The starting design is a nanobody set against a head closure protein, mostly along the target's strands.

Target sequence: MASRFAEIKAKARRDVHASLSIAARYESYSQDVSADLSIRWHNKLALLGDMDNGGYASVIEGVERIIFMRSELSAKGIELNEGDNIIVTAPGFENAHLILSTREPIVGPVEVVWQVTRAN

Starting nanobody: QVQLVESGGGLVQPGGSLRLSCAASGFPFKFYAMNWVRQPPGKGLEWVSAISGSGRRTYYADSVEGRFTIIRDNDKKMVYLQMTSLKTEDTAVYYCARVENWNPRNPDSISDPEGQGTQVTVSS

Predicted complex (target, then binder):
């Protein structure tokens, strides 16, 4: 049976996102698509899971990440690609401009995680 | 503070021309597709035109295609609507608007107005 743990983890991830996400603008030049998204922006690997915590054990200090909700991407018809733009439009972030660099391996059904670089 | 300020409307005879302007501020303009929508007297909002964030793709309602041209200038944070061969049915308040979720397959989504609009009146 899959998976009361998977359901509990999924709800926990959605709840974290509802509480901590910030507004951003997504833009894909190659697809000519843009949309407002709710994202979480992390720059510390201590927040990553591993296989013992449901994920890959890859630790890269100083690498910044954006966490997206898969459901929002599906609902808006968004397919994230390397090179796509994320502008952090939430107050206080001064429209920080991030570029998607590497999709991290999938560790669950709820979230998509990409490493990013600063465009500025 | 997001602001969109429309201007350039006026009274014009049928067959005439006008150029509407939309000055944008308070958001990362070049990453937003933009619409023109209009509200004819006593009616609801009607989609007129859209332009992608890059400006590479433009779209028009059937009723205005061939007569209206949407243009953007990302450096000046401006959107324009060049209108020619105006008809009395073009009489409306015109608004520019940001497109929240834009995809070239559905360019004709009506966006909510964010500014005061500019009145275009086509009358002999």
């Amino acid at each position: 049976m899959a998976s009361r743990f998977a359901e509990i983890k999924a709800k926990a991830r959605r709840d974290v996102h509802a509480s901590l996400s910030i507004a951003a603008r997504y833009e894909s030049y190659s697809q000519d698509v843009s949309a407002d998204l709710s994202i979480r922006w992390h720059n510390k690997l201590a927040l990553l899971g591993d296989m013992d915590n449901g994920g890959y054990a890859s630790v890269i200090e100083g690498v910044e990440r954006i966490i997206f909700m898969r459901s929002e991407l599906s609902a808006k018809g968004i397919e994230l690609n390397e090179g796509d733009n994320i502008i952090v439009t939430a107050p206080g972030f001064e429209n920080a401009h991030l570029i998607l660099s590497t999709r991290e391996p999938i560790v669950g059904p709820v979230e998509v995680v990409w490493q990013v670089t600063r465009a500025n | 503070q997001v602001q969109l300020v429309e201007s350039g409307g006026g009274l014009v005879q049928p067959g005439g021309s006008l150029r509407l302007s939309c000055a944008a501020s308070g958001f990362p303009f070049k990453f937003y597709a933009m619409n023109w929508v209009r509200q004819p007297p006593g009616k609801g909002l009607e989609w007129v035109s859209a332009i992608s964030g890059s400006g590479r793709r433009t779209y028009y309602a059937d009723s205005v295609e061939g007569r209206f041209t949407i243009i953007r200038d990302n450096d000046k944070k401006m959107v324009y609507l060049q209108m020619t061969s105006l008809k009395t049915e073009d009489t409306a308040v015109y608004y520019c608007a940001r497109v929240e979720n834009w995809n070239p397959r559905n360019p004709d989504s009506i966006s909510d107005p964010e500014g005061q609009g500019t009145q275009v009146t086509v009358s002999s």

All structures and binding changes here are computed, and none is confirmed by measurement. Numbering is sequential along each chain, not by an antibody scheme. Residues are the nanobody's unless marked as the target's.

Pro28 and Phe31 cover a patch around target Ile87. Glu100 and Trp102 pair backbone to backbone with target Asp36 and Ser34, while Arg56 and Arg57 form salt bridges with target Asp32.

## Mutant 1

Serine 52 goes to asparagine and tryptophan 102 to leucine. Ser52 grazes target Asp32, and Trp102 pairs with target Ser34. Should we expect binding to change?

Prediction: Yes, much for the worse. No reliable pose emerges, and neither edit can be singled out.

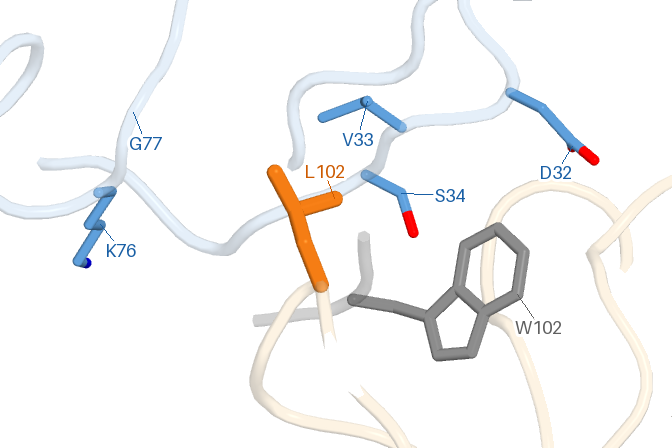
Tryptophan 102 to leucine, overlaid on the earlier pose, with the old side chain gray, the new orange, and target residues including Ser34 blue. Throughout, dashed lines are the polar contacts of just the one model drawn; the text counts only contacts that most of the models share.

## Mutant 2

Asparagine 103, which only brushes target Val33 and Gly77, goes to serine. Does this mutant bind more or less avidly than the working design?

Prediction: Far less avidly, with no dependable placement. Such faint contacts do not explain the loss.

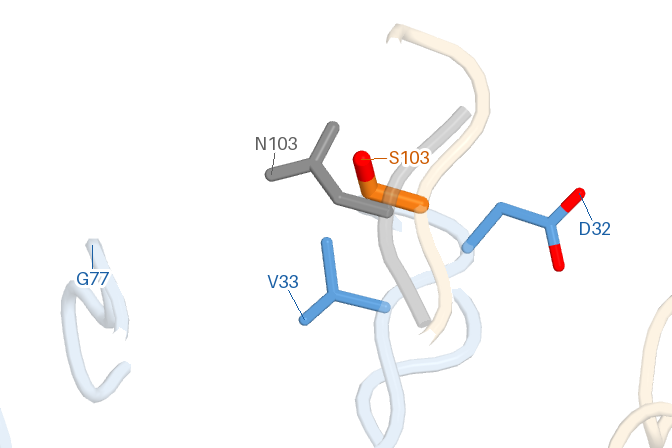
Asparagine 103 to serine, near target Val33 and Gly77.

## Mutant 3

Tryptophan 102 goes to methionine and asparagine 103 to leucine, beside target Ser34 and Val33. How does the interaction change?

Prediction: It is greatly diminished, and the pose is uncertain. The pair may disturb the loop that meets this target strand.

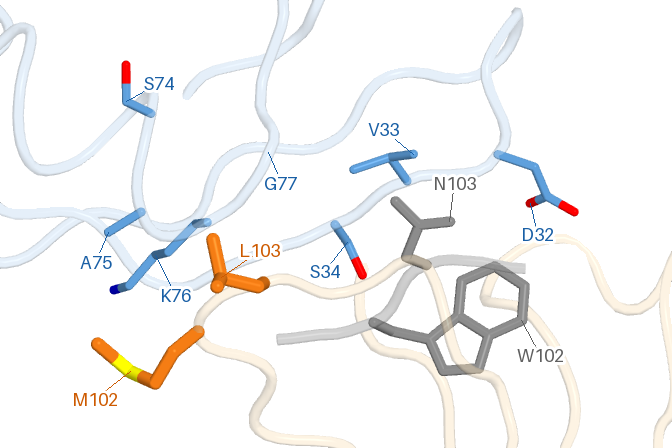
Tryptophan 102 to methionine and asparagine 103 to leucine, overlaid on the earlier pose near target Val33 and Ser34.

## Mutant 4

Aspartate 108, which has no lasting target contact, goes to alanine. Should binding stay intact or change?

Prediction: It changes for the better, and Ala108 joins the working design. Alanine makes no lasting contact either, so the effect may be indirect, through loop shape or overall charge.

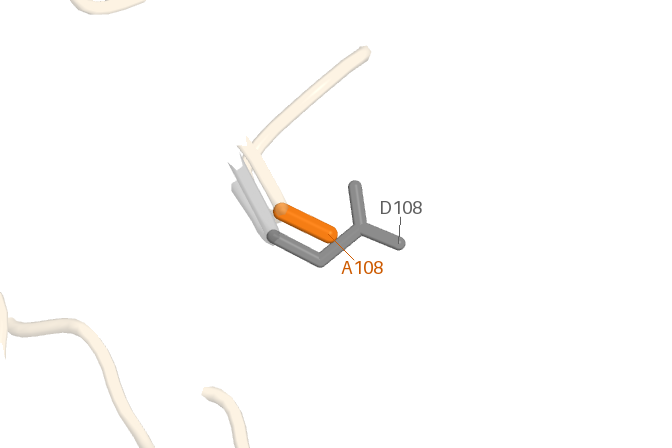
Aspartate 108 to alanine, with no target residue nearby.

## Mutant 5

Phenylalanine 31 goes to lysine. Phe31 rests against target Glu27, Asn85, Ile87 and His97, and its backbone hydrogen-bonds to target Arg25. Is binding more or less avid?

Prediction: Far less avid, with no convincing pose. A flexible, charged chain probably cannot replace the ring's broad packing surface.

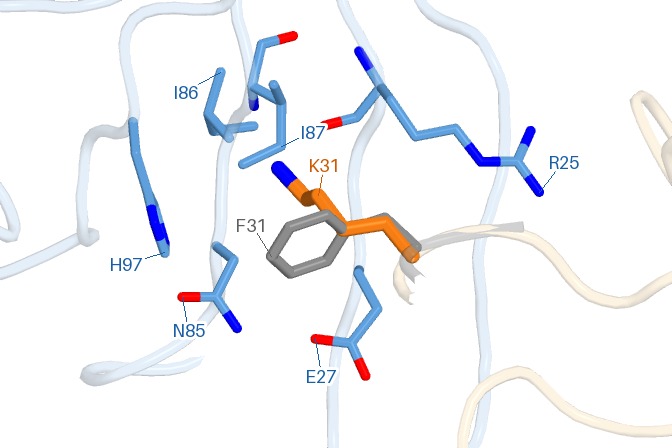
Phenylalanine 31 to lysine, overlaid on the earlier pose near target Glu27, Ile87 and His97.

## Mutant 6

Glutamate 100 goes to isoleucine. Its backbone bonds to target Arg25 and Asp36, and it lies against that aspartate despite their like charges. What happens to the interaction?

Prediction: It is sharply diminished, and no clear pose remains. Although the edit removes a possible repulsion, this polar site may suit a hydrophobic side chain poorly.

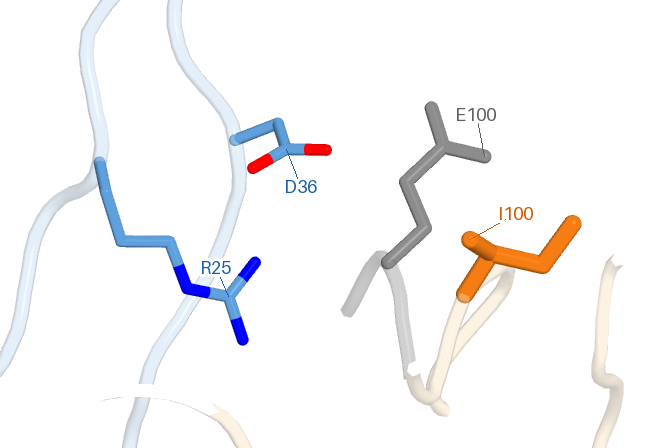
Glutamate 100 to isoleucine, overlaid on the earlier pose near target Arg25 and Asp36.

## Mutant 7

Tryptophan 102 goes to arginine. In the working design, Trp102 touches target Val33 and bonds to the backbones of target Asp32 and Ser34. Should we expect a change in binding?

Prediction: Yes, a large one for the worse, leaving the placement unresolved. Despite the nearby acid, this site seems to prefer a ring to a positive charge.

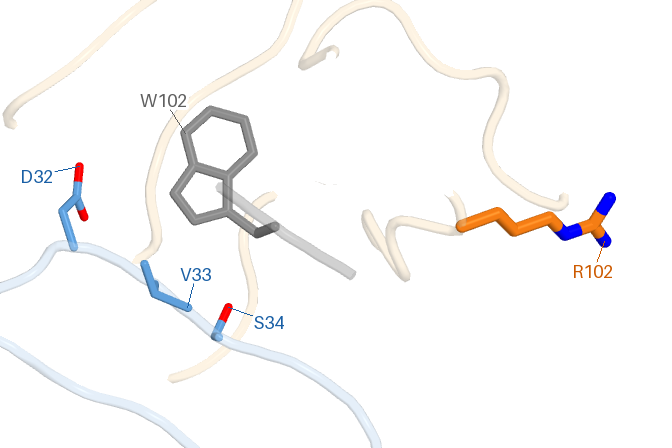
Tryptophan 102 to arginine, overlaid on the earlier pose near target Asp32, Val33 and Ser34.

## Mutant 8

Proline 28 goes to histidine and tyrosine 32 to glutamate. Pro28 sits against target Ile87, Thr89 and Asn95, while Tyr32 leans on target Arg25 and bonds to target Asp36. Is binding tighter or weaker?

Prediction: Far weaker, without a trustworthy pose. Histidine may fit poorly, or glutamate may repel target Asp36; their effects cannot be separated.

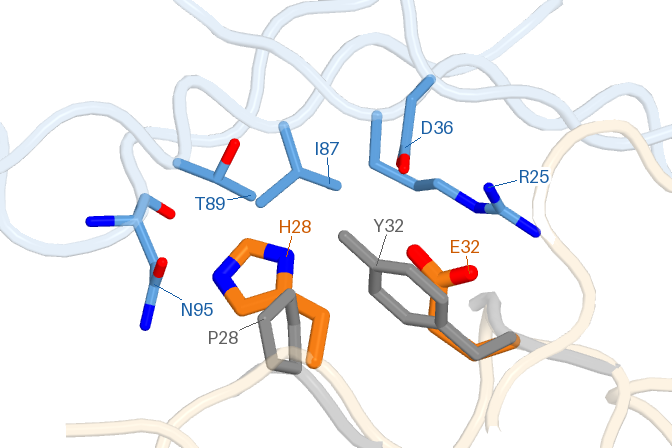
Proline 28 to histidine and tyrosine 32 to glutamate, overlaid on the earlier pose near target Ile87, Arg25 and Asp36.

## Mutant 9

Arginine 105 goes to alanine and isoleucine 110 to leucine. Neither original residue touches the target consistently. How is the interaction altered?

Prediction: It is greatly diminished, with no settled placement. Contacts offer no explanation, though either residue might support the loop.

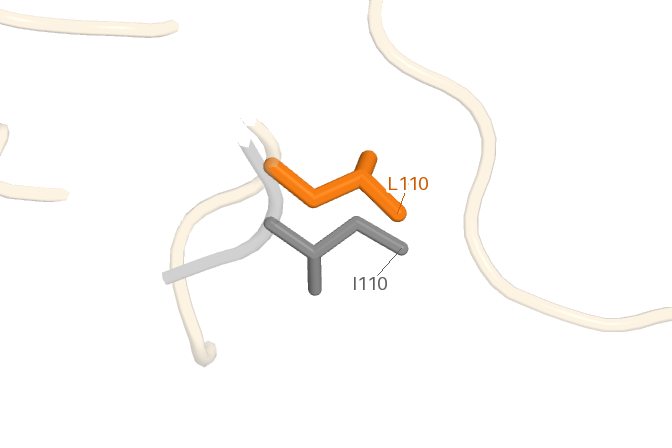
Isoleucine 110 to leucine, with no target residue nearby.

## Mutant 10

Glutamate 100 goes to tyrosine and tryptophan 102 to arginine, at the positions paired with target Asp36 and Ser34. Should binding hold or shift?

Prediction: It shifts far for the worse, and no reliable pose appears. Arg102 alone does likewise, so tyrosine's share is unknown.

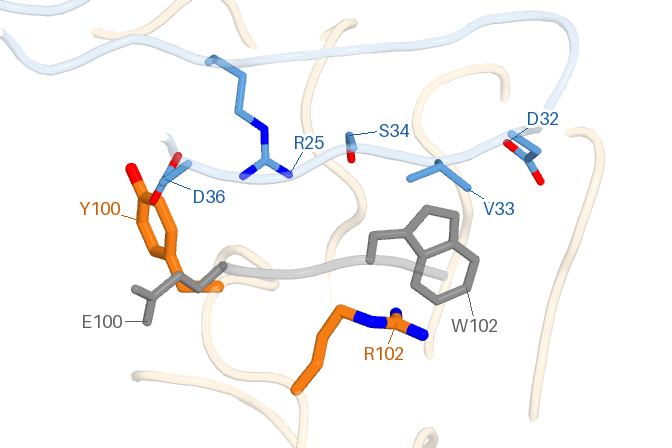
Glutamate 100 to tyrosine and tryptophan 102 to arginine, overlaid on the earlier pose near target Asp36 and Ser34.

## Mutant 11

Tryptophan 102, lying along target Asp32, Val33 and Ser34, goes to phenylalanine. Does the mutant bind more or less avidly?

Prediction: More avidly, and Phe102 is kept. It retains the backbone pairing and rests against target Asp32, which gains hydrogen bonds from Ser52 and Ser54. Tyr32 loses its bond to target Asp36. The smaller ring may preserve packing while letting the serines reach target Asp32.

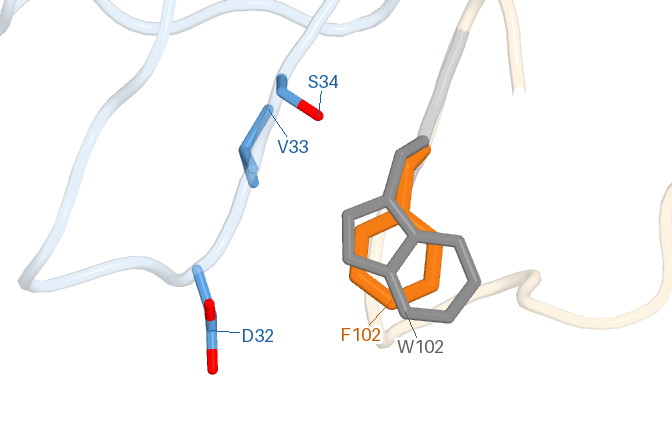
Tryptophan 102 to phenylalanine, near target Asp32, Val33 and Ser34.

## Mutant 12

Arginine 57 goes to serine and asparagine 101 to leucine. Arg57 forms a salt bridge with target Asp32, and Asn101 touches target Lys76. How does the interaction respond?

Prediction: It is enhanced, and both edits carry forward. Ser57 hydrogen-bonds to target Asp32, and Leu101 lies against target Lys76. A compact donor may suit the crowded aspartate, or leucine the lysine's hydrocarbon stem; neither edit is tested alone.

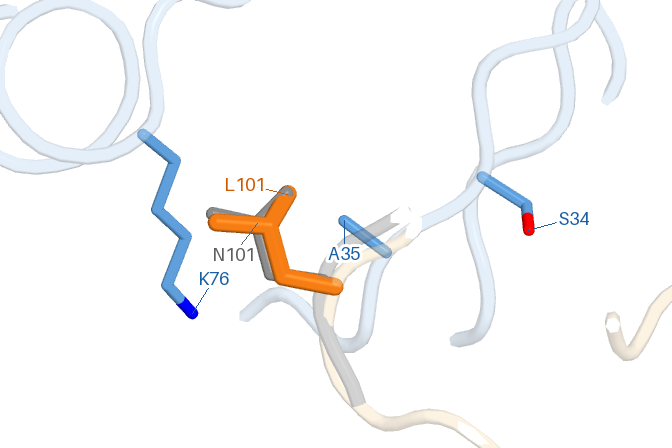
Asparagine 101 to leucine, near target Ala35 and Lys76.

## Mutant 13

Arginine 56 goes to isoleucine. Arg56 lies against target Tyr29, bonds to its backbone and forms a salt bridge with target Asp32. Should we expect binding to stay the same?

Prediction: No, it worsens. Ile56 still touches target Tyr29, so losing the polar bonds is the likely cause.

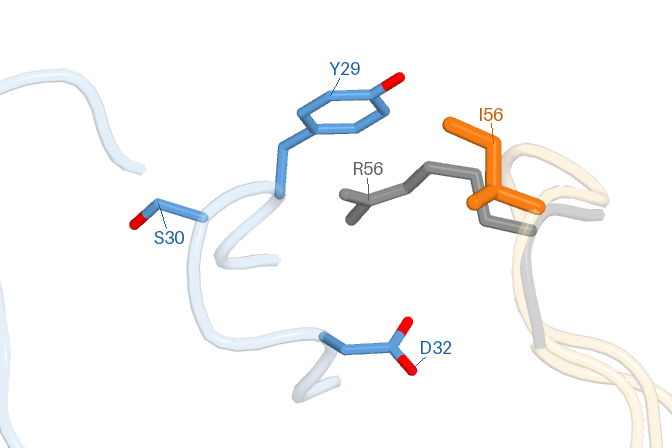
Arginine 56 to isoleucine, near target Tyr29 and Asp32.

## Mutant 14

Arginine 56 goes to leucine and valine 99 to isoleucine. Arg56 links target Tyr29 and Asp32, and Val99's backbone bonds to target Arg25. Is binding more or less avid?

Prediction: Less avid. Ile99 keeps the backbone bond, but Leu56 makes no lasting contact and Ser52 loses its bond to target Asp32. Removing arginine plausibly contributes, as in mutant 13.

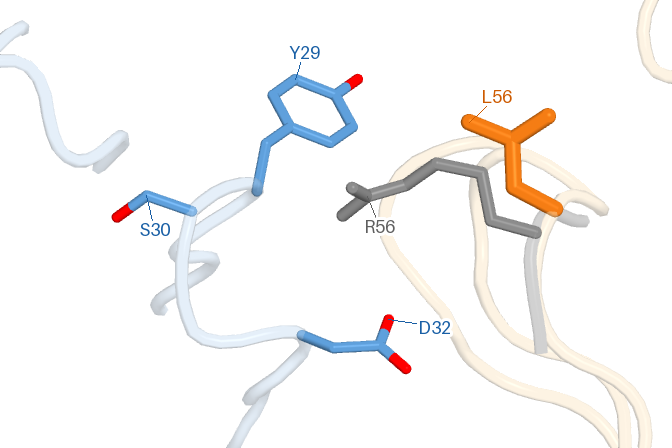
Arginine 56 to leucine, near target Tyr29 and Asp32.

## Mutant 15

Serine 57 goes to asparagine and asparagine 103 to glycine. Ser57 bonds to target Asp32, and Asn103 skims target Val33 and Gly77. What do these edits do to the interaction?

Prediction: They diminish it. Asn57 keeps the bond and Gly103 grazes target Asp32 and Val33, but Pro104 no longer rests on that aspartate. Glycine may loosen the loop, though Asn57 could also contribute.

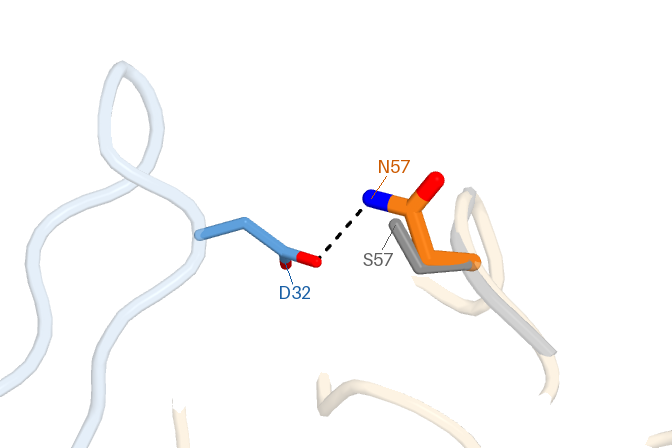
Serine 57 to asparagine, beside target Asp32.

## Mutant 16

Serine 57 goes to arginine and phenylalanine 102 to tryptophan. Ser57 bonds to target Asp32, and Phe102 pairs with target Ser34. Should restoring these starting residues change binding?

Prediction: Yes, much for the worse. Arg57 regains its salt bridge, Trp102 bonds to target Asp32, and Tyr32 bonds again to target Asp36, while Ser52 loses its bond to target Asp32. The bulkier pair may crowd that site despite the added contacts.

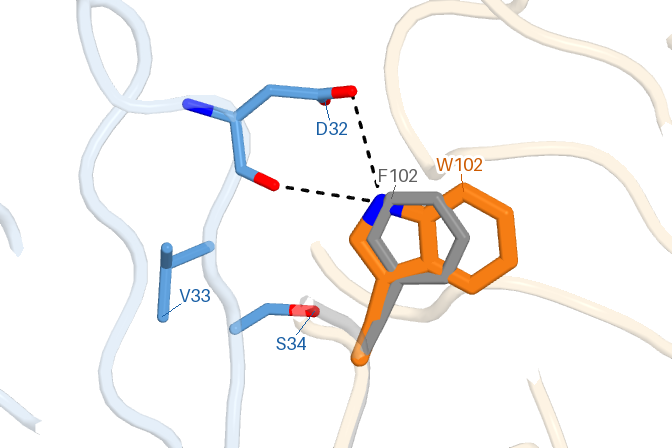
Phenylalanine 102 to tryptophan, near target Asp32, Val33 and Ser34.

## What the target wants

The best design is mutant 12, combining Ser57, Leu101, Phe102 and Ala108. It is predicted to bind far better than the start, with a confidently modelled interface.

Final sequence: QVQLVESGGGLVQPGGSLRLSCAASGFPFKFYAMNWVRQPPGKGLEWVSAISGSGRSTYYADSVEGRFTIIRDNDKKMVYLQMTSLKTEDTAVYYCARVELFNPRNPASISDPEGQGTQVTVSS

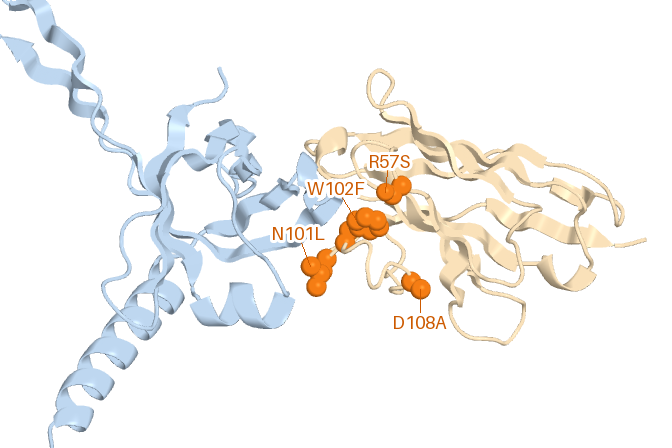
The final complex, with the target pale blue, the nanobody pale orange and the changed side chains as orange spheres.

The predictions favor surrounding target Asp32 with arginine at 56 and small hydrogen-bond donors at 52 and 57. They favor keeping the backbone pairing at 100 and 102, with glutamate at the former and phenylalanine rather than tryptophan at the latter. Around target Ile87 and Arg25, they support an aromatic ring at 31. Pro28, Tyr32 and Leu101 also carry the interface, though they, like the serines, are tested only in paired edits.

The predictions argue against lysine at 31, arginine at 102, isoleucine at 100 and aliphatic side chains at 56. Residues with little target contact also deserve care: alanine is favored at 108, but replacing Asn103 with serine, or editing Arg105 and Ile110 together, sharply weakens predicted binding.